The target is a GerMN domain-containing protein from Micrococcaceae.

Target sequence: MTLFYVAVGDAGKAGPEIGCGDSLVATETGPTEFTNQVEASISALLANDAEELGSSGLRNALAASDLEYVSSMVDGDVVTVRLNGAVSSSGTCDDPRIVEQLKYTAMTAAGTGQAEILVEGEKIEEALSSK

Starting binder, the first baseline: MDYEAEAELNPNGVFTITFDIKDGDKSWNFSIRIDEKLYLILKKNSEKLEEFAEVFASAAKELQEYLKDSDKAAEEIEKLIKEFLKELAQ

Here is the predicted structure of the unmutated complex.
Amino acid sequence: MTLFYVAVGDAGKAGPEIGCGDSLVATETGPTEFTNQVEASISALLANDAEELGSSGLRNALAASDLEYVSSMVDGDVVTVRLNGAVSSSGTCDDPRIVEQLKYTAMTAAGTGQAEILVEGEKIEEALSSK
Amino acid sequence: MDYEAEAELNPNGVFTITFDIKDGDKSWNFSIRIDEKLYLILKKNSEKLEEFAEVFASAAKELQEYLKDSDKAAEEIEKLIKEFLKELAQ
């Protein structure tokens, strides 16, 4: 499974550049017996409550959130992932970290070019902006 | 249309019942938490689980418009799964 974490201030050197000069970094975990890779990868990403990944220095912006996988749908080139719970962000730079960790993990698992993340039925971008 | 339902143990150590449905370029996956007792029952009653997956797949196909409204689609699908689980738990 491929899980995405954040290299803060990396400016796209280690992976796709996201807001505030950060980069997403793909990490590989062992194989899974799950038949659905979106469920497996998102559930594993959300289960990790560590803010930093050991000696790598990568950040998990989802560590403070209390989110649970509910369902997903793939329609054409779009994966939609539905989560329950609450997202927690420490500031405006944390928002793109949270969003892009979830979206890139879901897109890679589904093999799609686009993703939409819903938290309690609301787009995650809107859930973050209302705080 | 292809469908599959399975009782699974997630990497997080959580038991779930999952439903996967594929119809052309569209697919759905749902994951509902269950306890270990129900997990073992579902593993022994695979015919019943497959029968319910067929009903669920048909419902999802007819509710494609409602999948744009995730709360309503999820609620209806959860109701069907919960009724199935209730029947098995007696």
């Amino acid at each position: 499974m491929t899980l995405f974490y954040v290299a803060v201030g990396d400016a796209g050197k280690a992976g796709p550049e996201i807001g505030c000069g950060d980069s997403l970094v793909a990490t590989e975990t062992g194989p899974t017996e799950f038949t659905n890779q979106v469920e497996a990868s998102i559930s594993a990403l959300l289960a990790n409550d560590a803010e930093e990944l050991g000696s790598s220095g990568l950040r998990n912006a989802l560590a403070a959130s209390d989110l649970e996988y509910v369902s997903s749908m793939v329609d054409g080139d779009v994966v939609t992932v539905r989560l329950n719970g609450a997202v927690s962000s420490s500031g405006t730079c944390d928002d793109p970290r949270i969003v892009e960790q979830l979206k890139y993990t879901a897109m890679t698992a589904a093999g799609t070019g686009q993703a939409e993340i819903l938290v309690e039925g609301e787009k995650i971008e809107e859930a973050l902006s209302s705080k | 249309m292809d469908y599959e339902a399975e009782a699974e143990l997630n990497p997080n150590g959580v038991f779930t019942i999952t439903f996967d449905i594929k119809d052309g370029d569209k697919s759905w996956n749902f994951s509902i938490r269950i306890d270990e007792k129900l997990y073992l029952i579902l593993k022994k009653n695979s015919e019943k689980l497959e029968e319910f997956a067929e009903v669920f797949a048909s419902a999802a196909k007819e509710l494609q418009e409602y999948l744009k409204d995730s709360d309503k689609a999820a609620e209806e699908i959860e109701k069907l799964i919960k009724e199935f689980l209730k029947e098995l738990a007696q």

All structures and binding effects described here are computed predictions, not measurements.

The first design, Y3N+W28E+F30I, ranks worse. In the baseline, Y3 has no steady target contact, while W28 and F30, on the binder's third strand, pack against target M73 and S71. The variant cannot be placed reliably. Losing the aromatic side chains is a plausible cause, though the changes cannot be separated here.

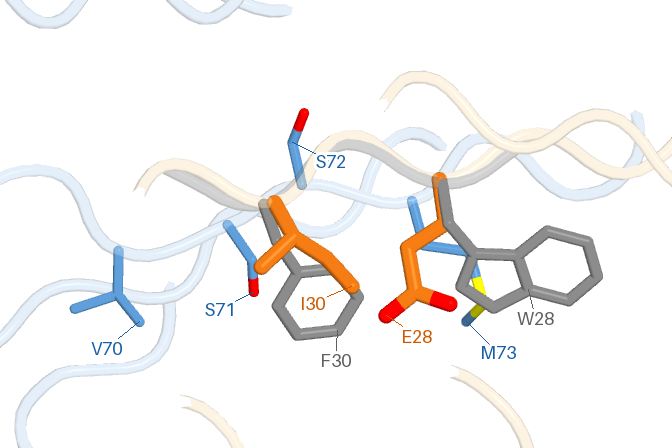
F30I and W28E beside target V70 to M73, with old side chains gray, new ones orange and target residues blue. Here and below, any dashes link polar atoms that lie close in one sampled model; the description keeps to bonds found in a majority of the models.

E6P+E8D+N12Q is inferior by the score. On the first strand, E6 grazes target T35 and E8 rests on target F34; loop residue N12 brushes target S43 and A47. The new binding mode is uncertain. Proline lacks a backbone NH and may disrupt the strand.

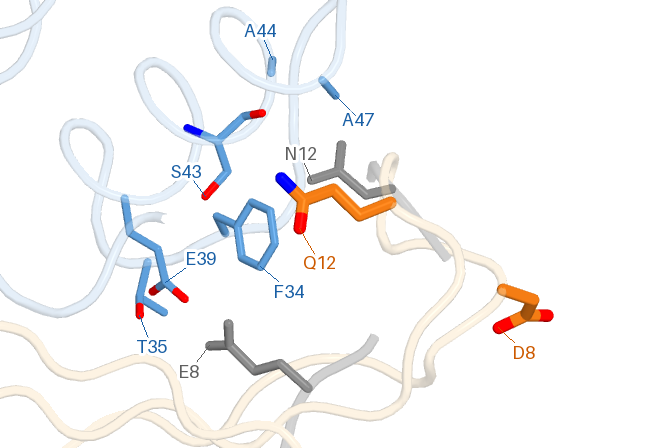
E8D and N12Q overlaid on the baseline pose near target F34, E39 and S43.

D20P+R33N+L67V is predicted to be strongly deleterious, and no dependable pose emerges. Helical L67 has no steady target contact, but D20 hydrogen-bonds to target N36 and R33 forms a salt bridge with target E68. Proline cannot replace that hydrogen bond, and asparagine lacks the charge.

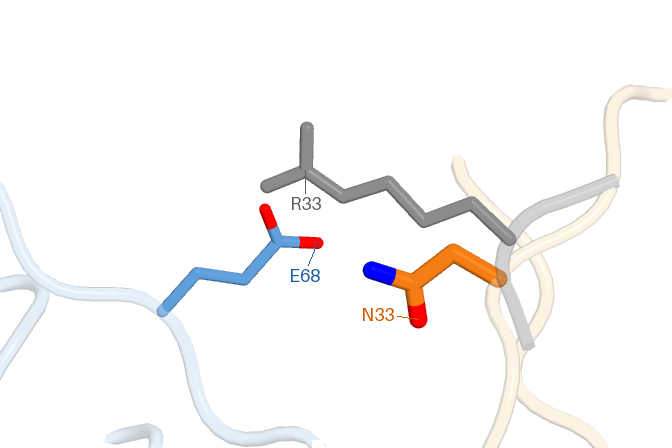
R33N overlaid on the baseline pose beside target E68.

T18S+S27L ranks better and becomes the baseline. On the second strand, T18 only grazes target E39, whereas the smaller serine donates a hydrogen bond to it. L27 keeps the backbone hydrogen bond that S27 makes with target V74. Either change could be responsible.

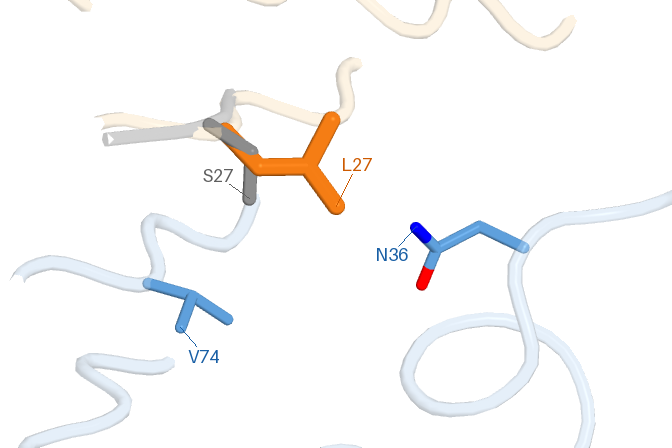
S27L with target N36 and V74.

With Y3N+P11I+K26R, predicted binding is much stronger, and all three changes are kept. Loop positions 3 and 11 show no steady target contact before or after. On the third strand, K26 packs against target D75, and arginine also reaches target M73, with a charge that suits the nearby aspartate. Binder D20 gains a hydrogen bond to target T35, and binder E75 replaces binder S70 and D71 as the polar partner of target R82. No single change can be credited.

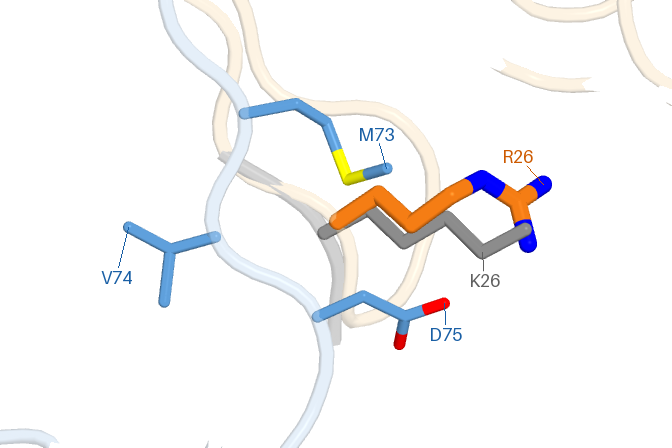
K26R beside target M73, V74 and D75.

S31A+S70I ranks far worse, leaving the binder's placement unresolved. S31, on the third strand, hydrogen-bonds to target E39, which alanine's side chain cannot do. Binder S70, on the third helix, only skims target M73, and isoleucine may be too bulky there.

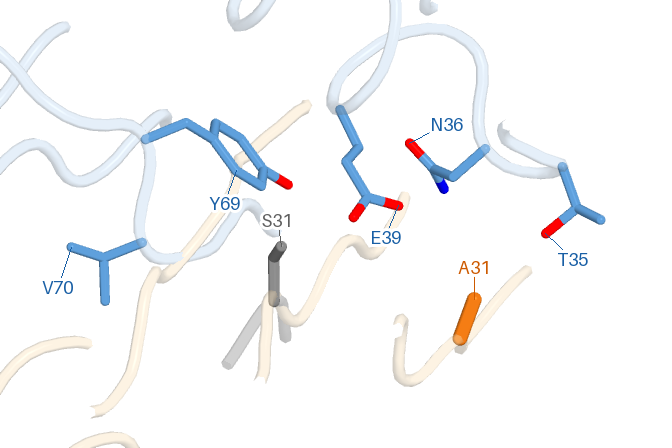
S31A overlaid on the baseline pose near target E39, Y69 and V70.

F52M is predicted to be beneficial and joins the baseline. Neither side chain at this second-helix position steadily touches the target, and binder N29 stops packing on target E39. The contacts do not explain the gain; flexible methionine may fit the binder's own fold better.

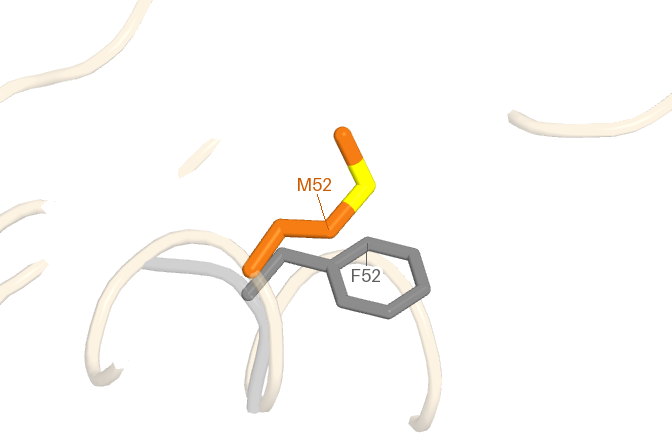
F52M, with no target residue close enough to draw.

The reversal L27S is far inferior by the score. The backbone hydrogen bond to target V74 survives, and binder S70 gains packing on target M73, so the contacts give no clear reason. Leucine matters in this baseline, perhaps by steadying the strand.

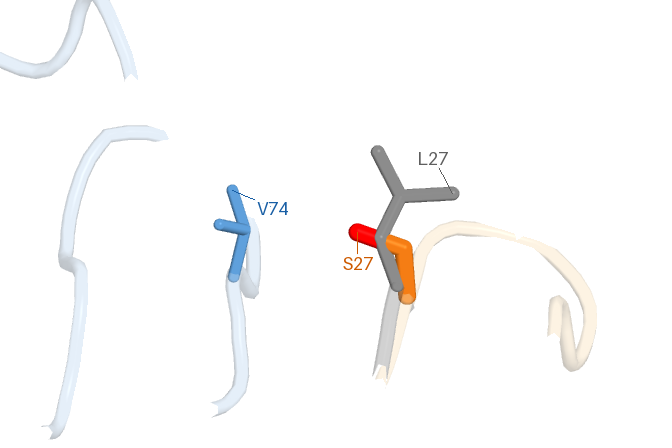
L27S beside target V74.

For T16F+D71E+A74I, predicted binding is much weaker. On the second strand, F16 packs against target E39, which threonine only brushes. On the third helix, E71 keeps aspartate's contact with target L118, and I74 presses on target M73 and R82, where alanine only grazes target S71 and R82. The pose shifts: binder E8 and N10 gain hydrogen bonds to target T35 and E39, but binder S18 and D20 lose theirs to target E39 and N36. The added bulk may displace the binder.

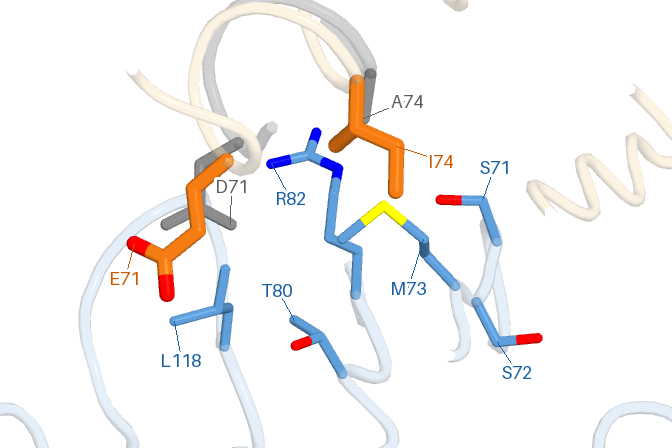
D71E and A74I near target M73, R82 and L118.

D25H is predicted to be neutral and is not kept. This loop aspartate lightly touches target V74 and D75. Histidine hydrogen-bonds to target D75, and binder N29 gains a hydrogen bond to target E39. Such bonds may merely replace bonds to water.

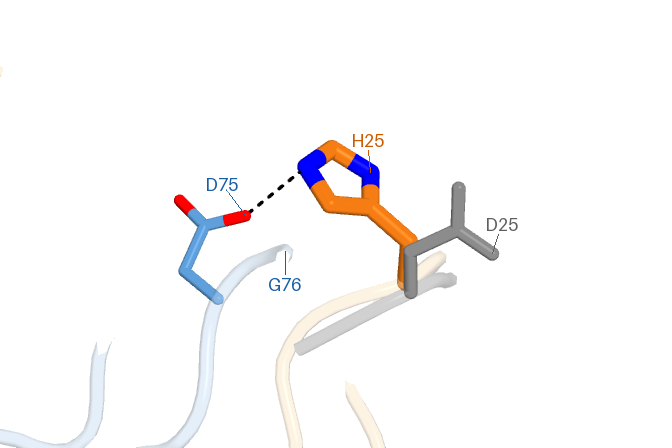
D25H beside target D75 and G76.

W28I ranks far worse, with no trustworthy model of the complex. Tryptophan offers target M73 a broad aromatic face, a good partner for methionine. Isoleucine is also hydrophobic but probably covers too little surface.

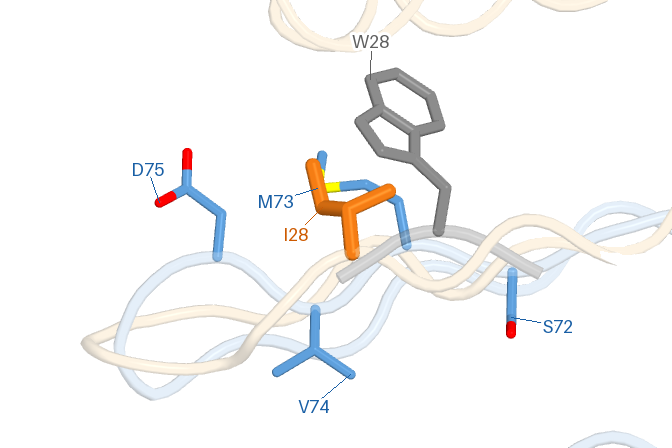
W28I overlaid on the baseline pose near target S72 to D75.

D71N+A74E+E75A, all on the third helix, is predicted to be very harmful. E74 adds a hydrogen bond to target S71, but position 71 loses its packing on target L118, and position 75 loses its packing and salt bridge with target R82. These losses appear to outweigh the new bond.

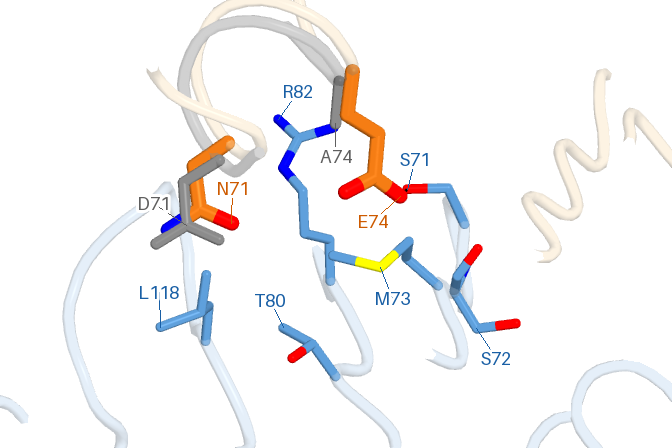
A74E and D71N near target S71, R82 and L118.

T16F+W28I+E47D is far inferior by the score. F16 lies against target T35 and N36, and I28 against target M73 and D75; helical position 47 still has no steady target contact. The pose shifts, bringing binder I11 onto target F34 and binder N10 and V14 onto target E39. Binder S18 and D20 again lose their hydrogen bonds to target E39 and N36, and the new contacts apparently do not compensate.

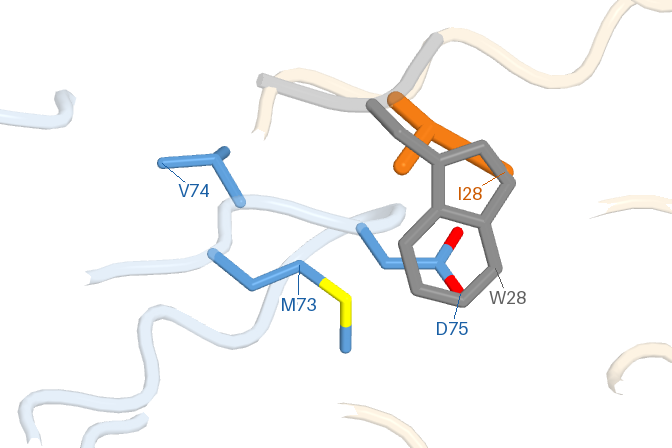
W28I near target M73, V74 and D75, with the old binder overlaid on the new pose.

A5T+S31A gives much weaker predicted binding and an uncertain pose. A5, on the first strand, has no steady target contact to lose, while position 31 gives up the hydroxyl that engages target E39. Their separate effects are not resolved here.

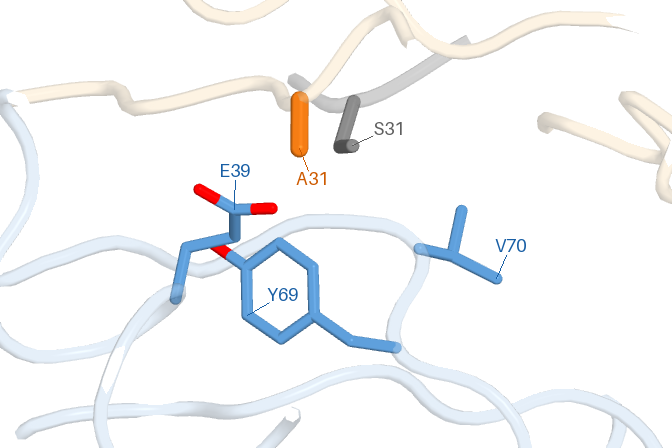
S31A beside target E39, Y69 and V70.

S31A alone ranks worse. Alanine keeps the packing on target E39 and Y69 and the backbone bond to target V70, but loses the hydrogen bond to target E39. New hydrogen bonds from binder E6 to target T35 and binder N29 to target E39 do not make up for it. The hydroxyl therefore seems valuable, and the larger drops with A5T or S70I suggest those changes add costs of their own.

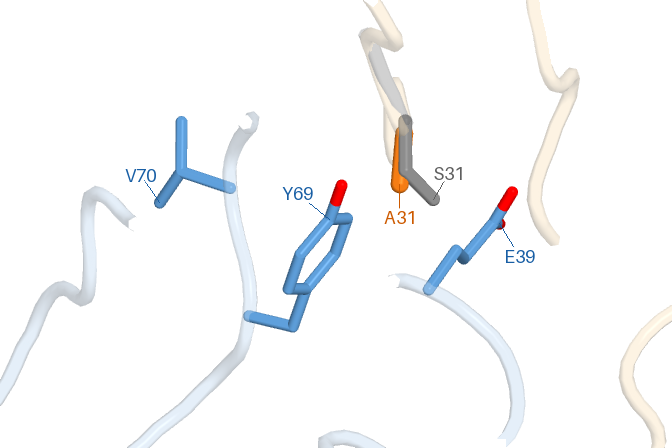
S31A on its own, with target E39, Y69 and V70.

F30I is predicted to be highly deleterious, and the binder finds no convincing position. Phenylalanine packs against target S71, and the shorter, branched isoleucine probably cannot fill the same space.

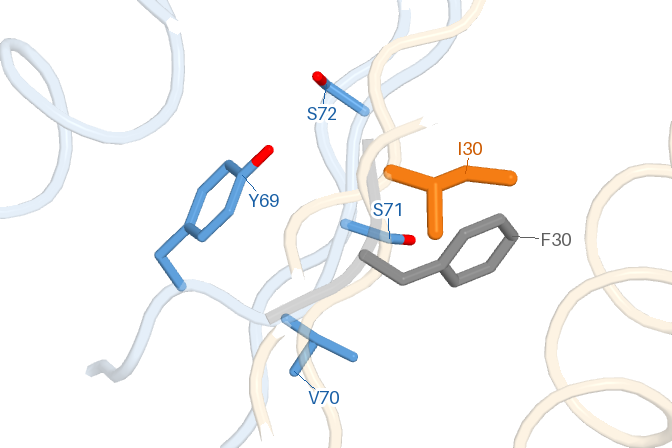
F30I overlaid on the baseline pose near target Y69 to S72.

T16F+F30I also ranks far worse. F16 packs on target F34 and E39, but I30 makes only glancing contact with target V70 and S71. Binder S70 gains packing on target M73, while binder R26 loses it and binder S31 stops packing on target E39. An aromatic ring at 16 does not rescue the loss of the one at 30.

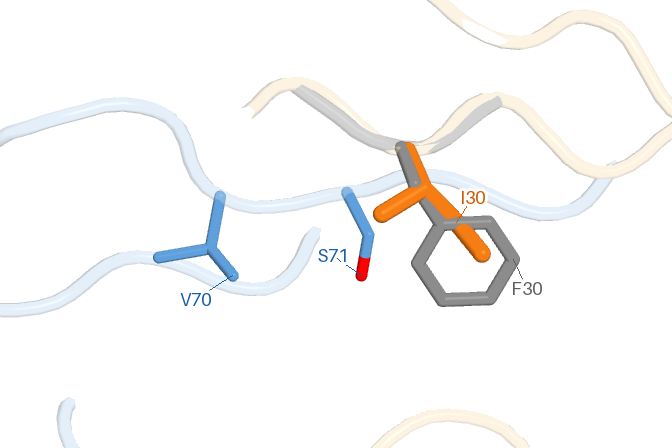
F30I beside target V70 and S71.

The best design is the baseline reached with F52M. It carries Y3N+P11I+T18S+K26R+S27L+F52M, ranks far better than the start and has a confidently predicted interface.

Final sequence: MDNEAEAELNINGVFTISFDIKDGDRLWNFSIRIDEKLYLILKKNSEKLEEMAEVFASAAKELQEYLKDSDKAAEEIEKLIKEFLKELAQ

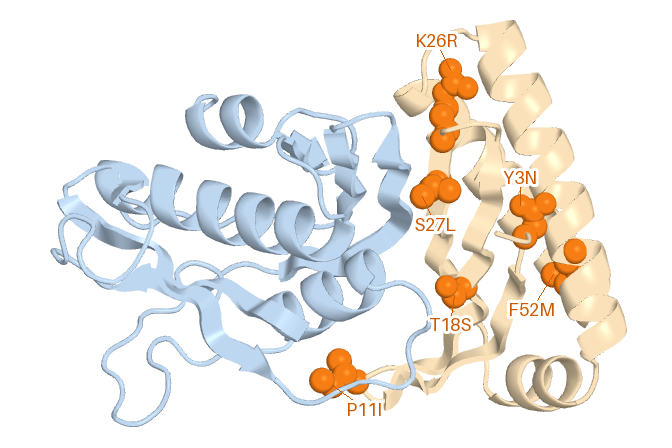
The final complex, with the target pale blue, the binder pale orange and side chains that differ from the start as orange spheres.

The predictions favor a binder that pairs a strand with the target's own, through backbone hydrogen bonds from binder L27, N29 and S31 to target V74, S72 and V70. Single changes support large aromatics at binder 28 and 30, against target M73 and S71, and a hydroxyl at binder 31 for target E39. They also favor leucine over serine at 27 and methionine over phenylalanine at 52, for reasons the contacts leave open.

Around this strand, the model favors complementary charges and polar partners, though none of these is tested alone. Binder R26 and R33 meet target D75 and E68, binder E75 meets target R82, and binder S18 and D20 hydrogen-bond to target E39 and to target T35 and N36, respectively. Binder E8 and N10 pack on target F34, binder I11 on target A44, and binder D71 on target L118.

The predictions argue against shrinking the aromatics or removing the hydroxyl at 31. Combined changes also suggest avoiding proline in the strands, phenylalanine at 16, larger residues at 70 and 74, and loss of the salt bridges. Extra contacts do not by themselves improve predicted binding, particularly when they come with a shifted pose.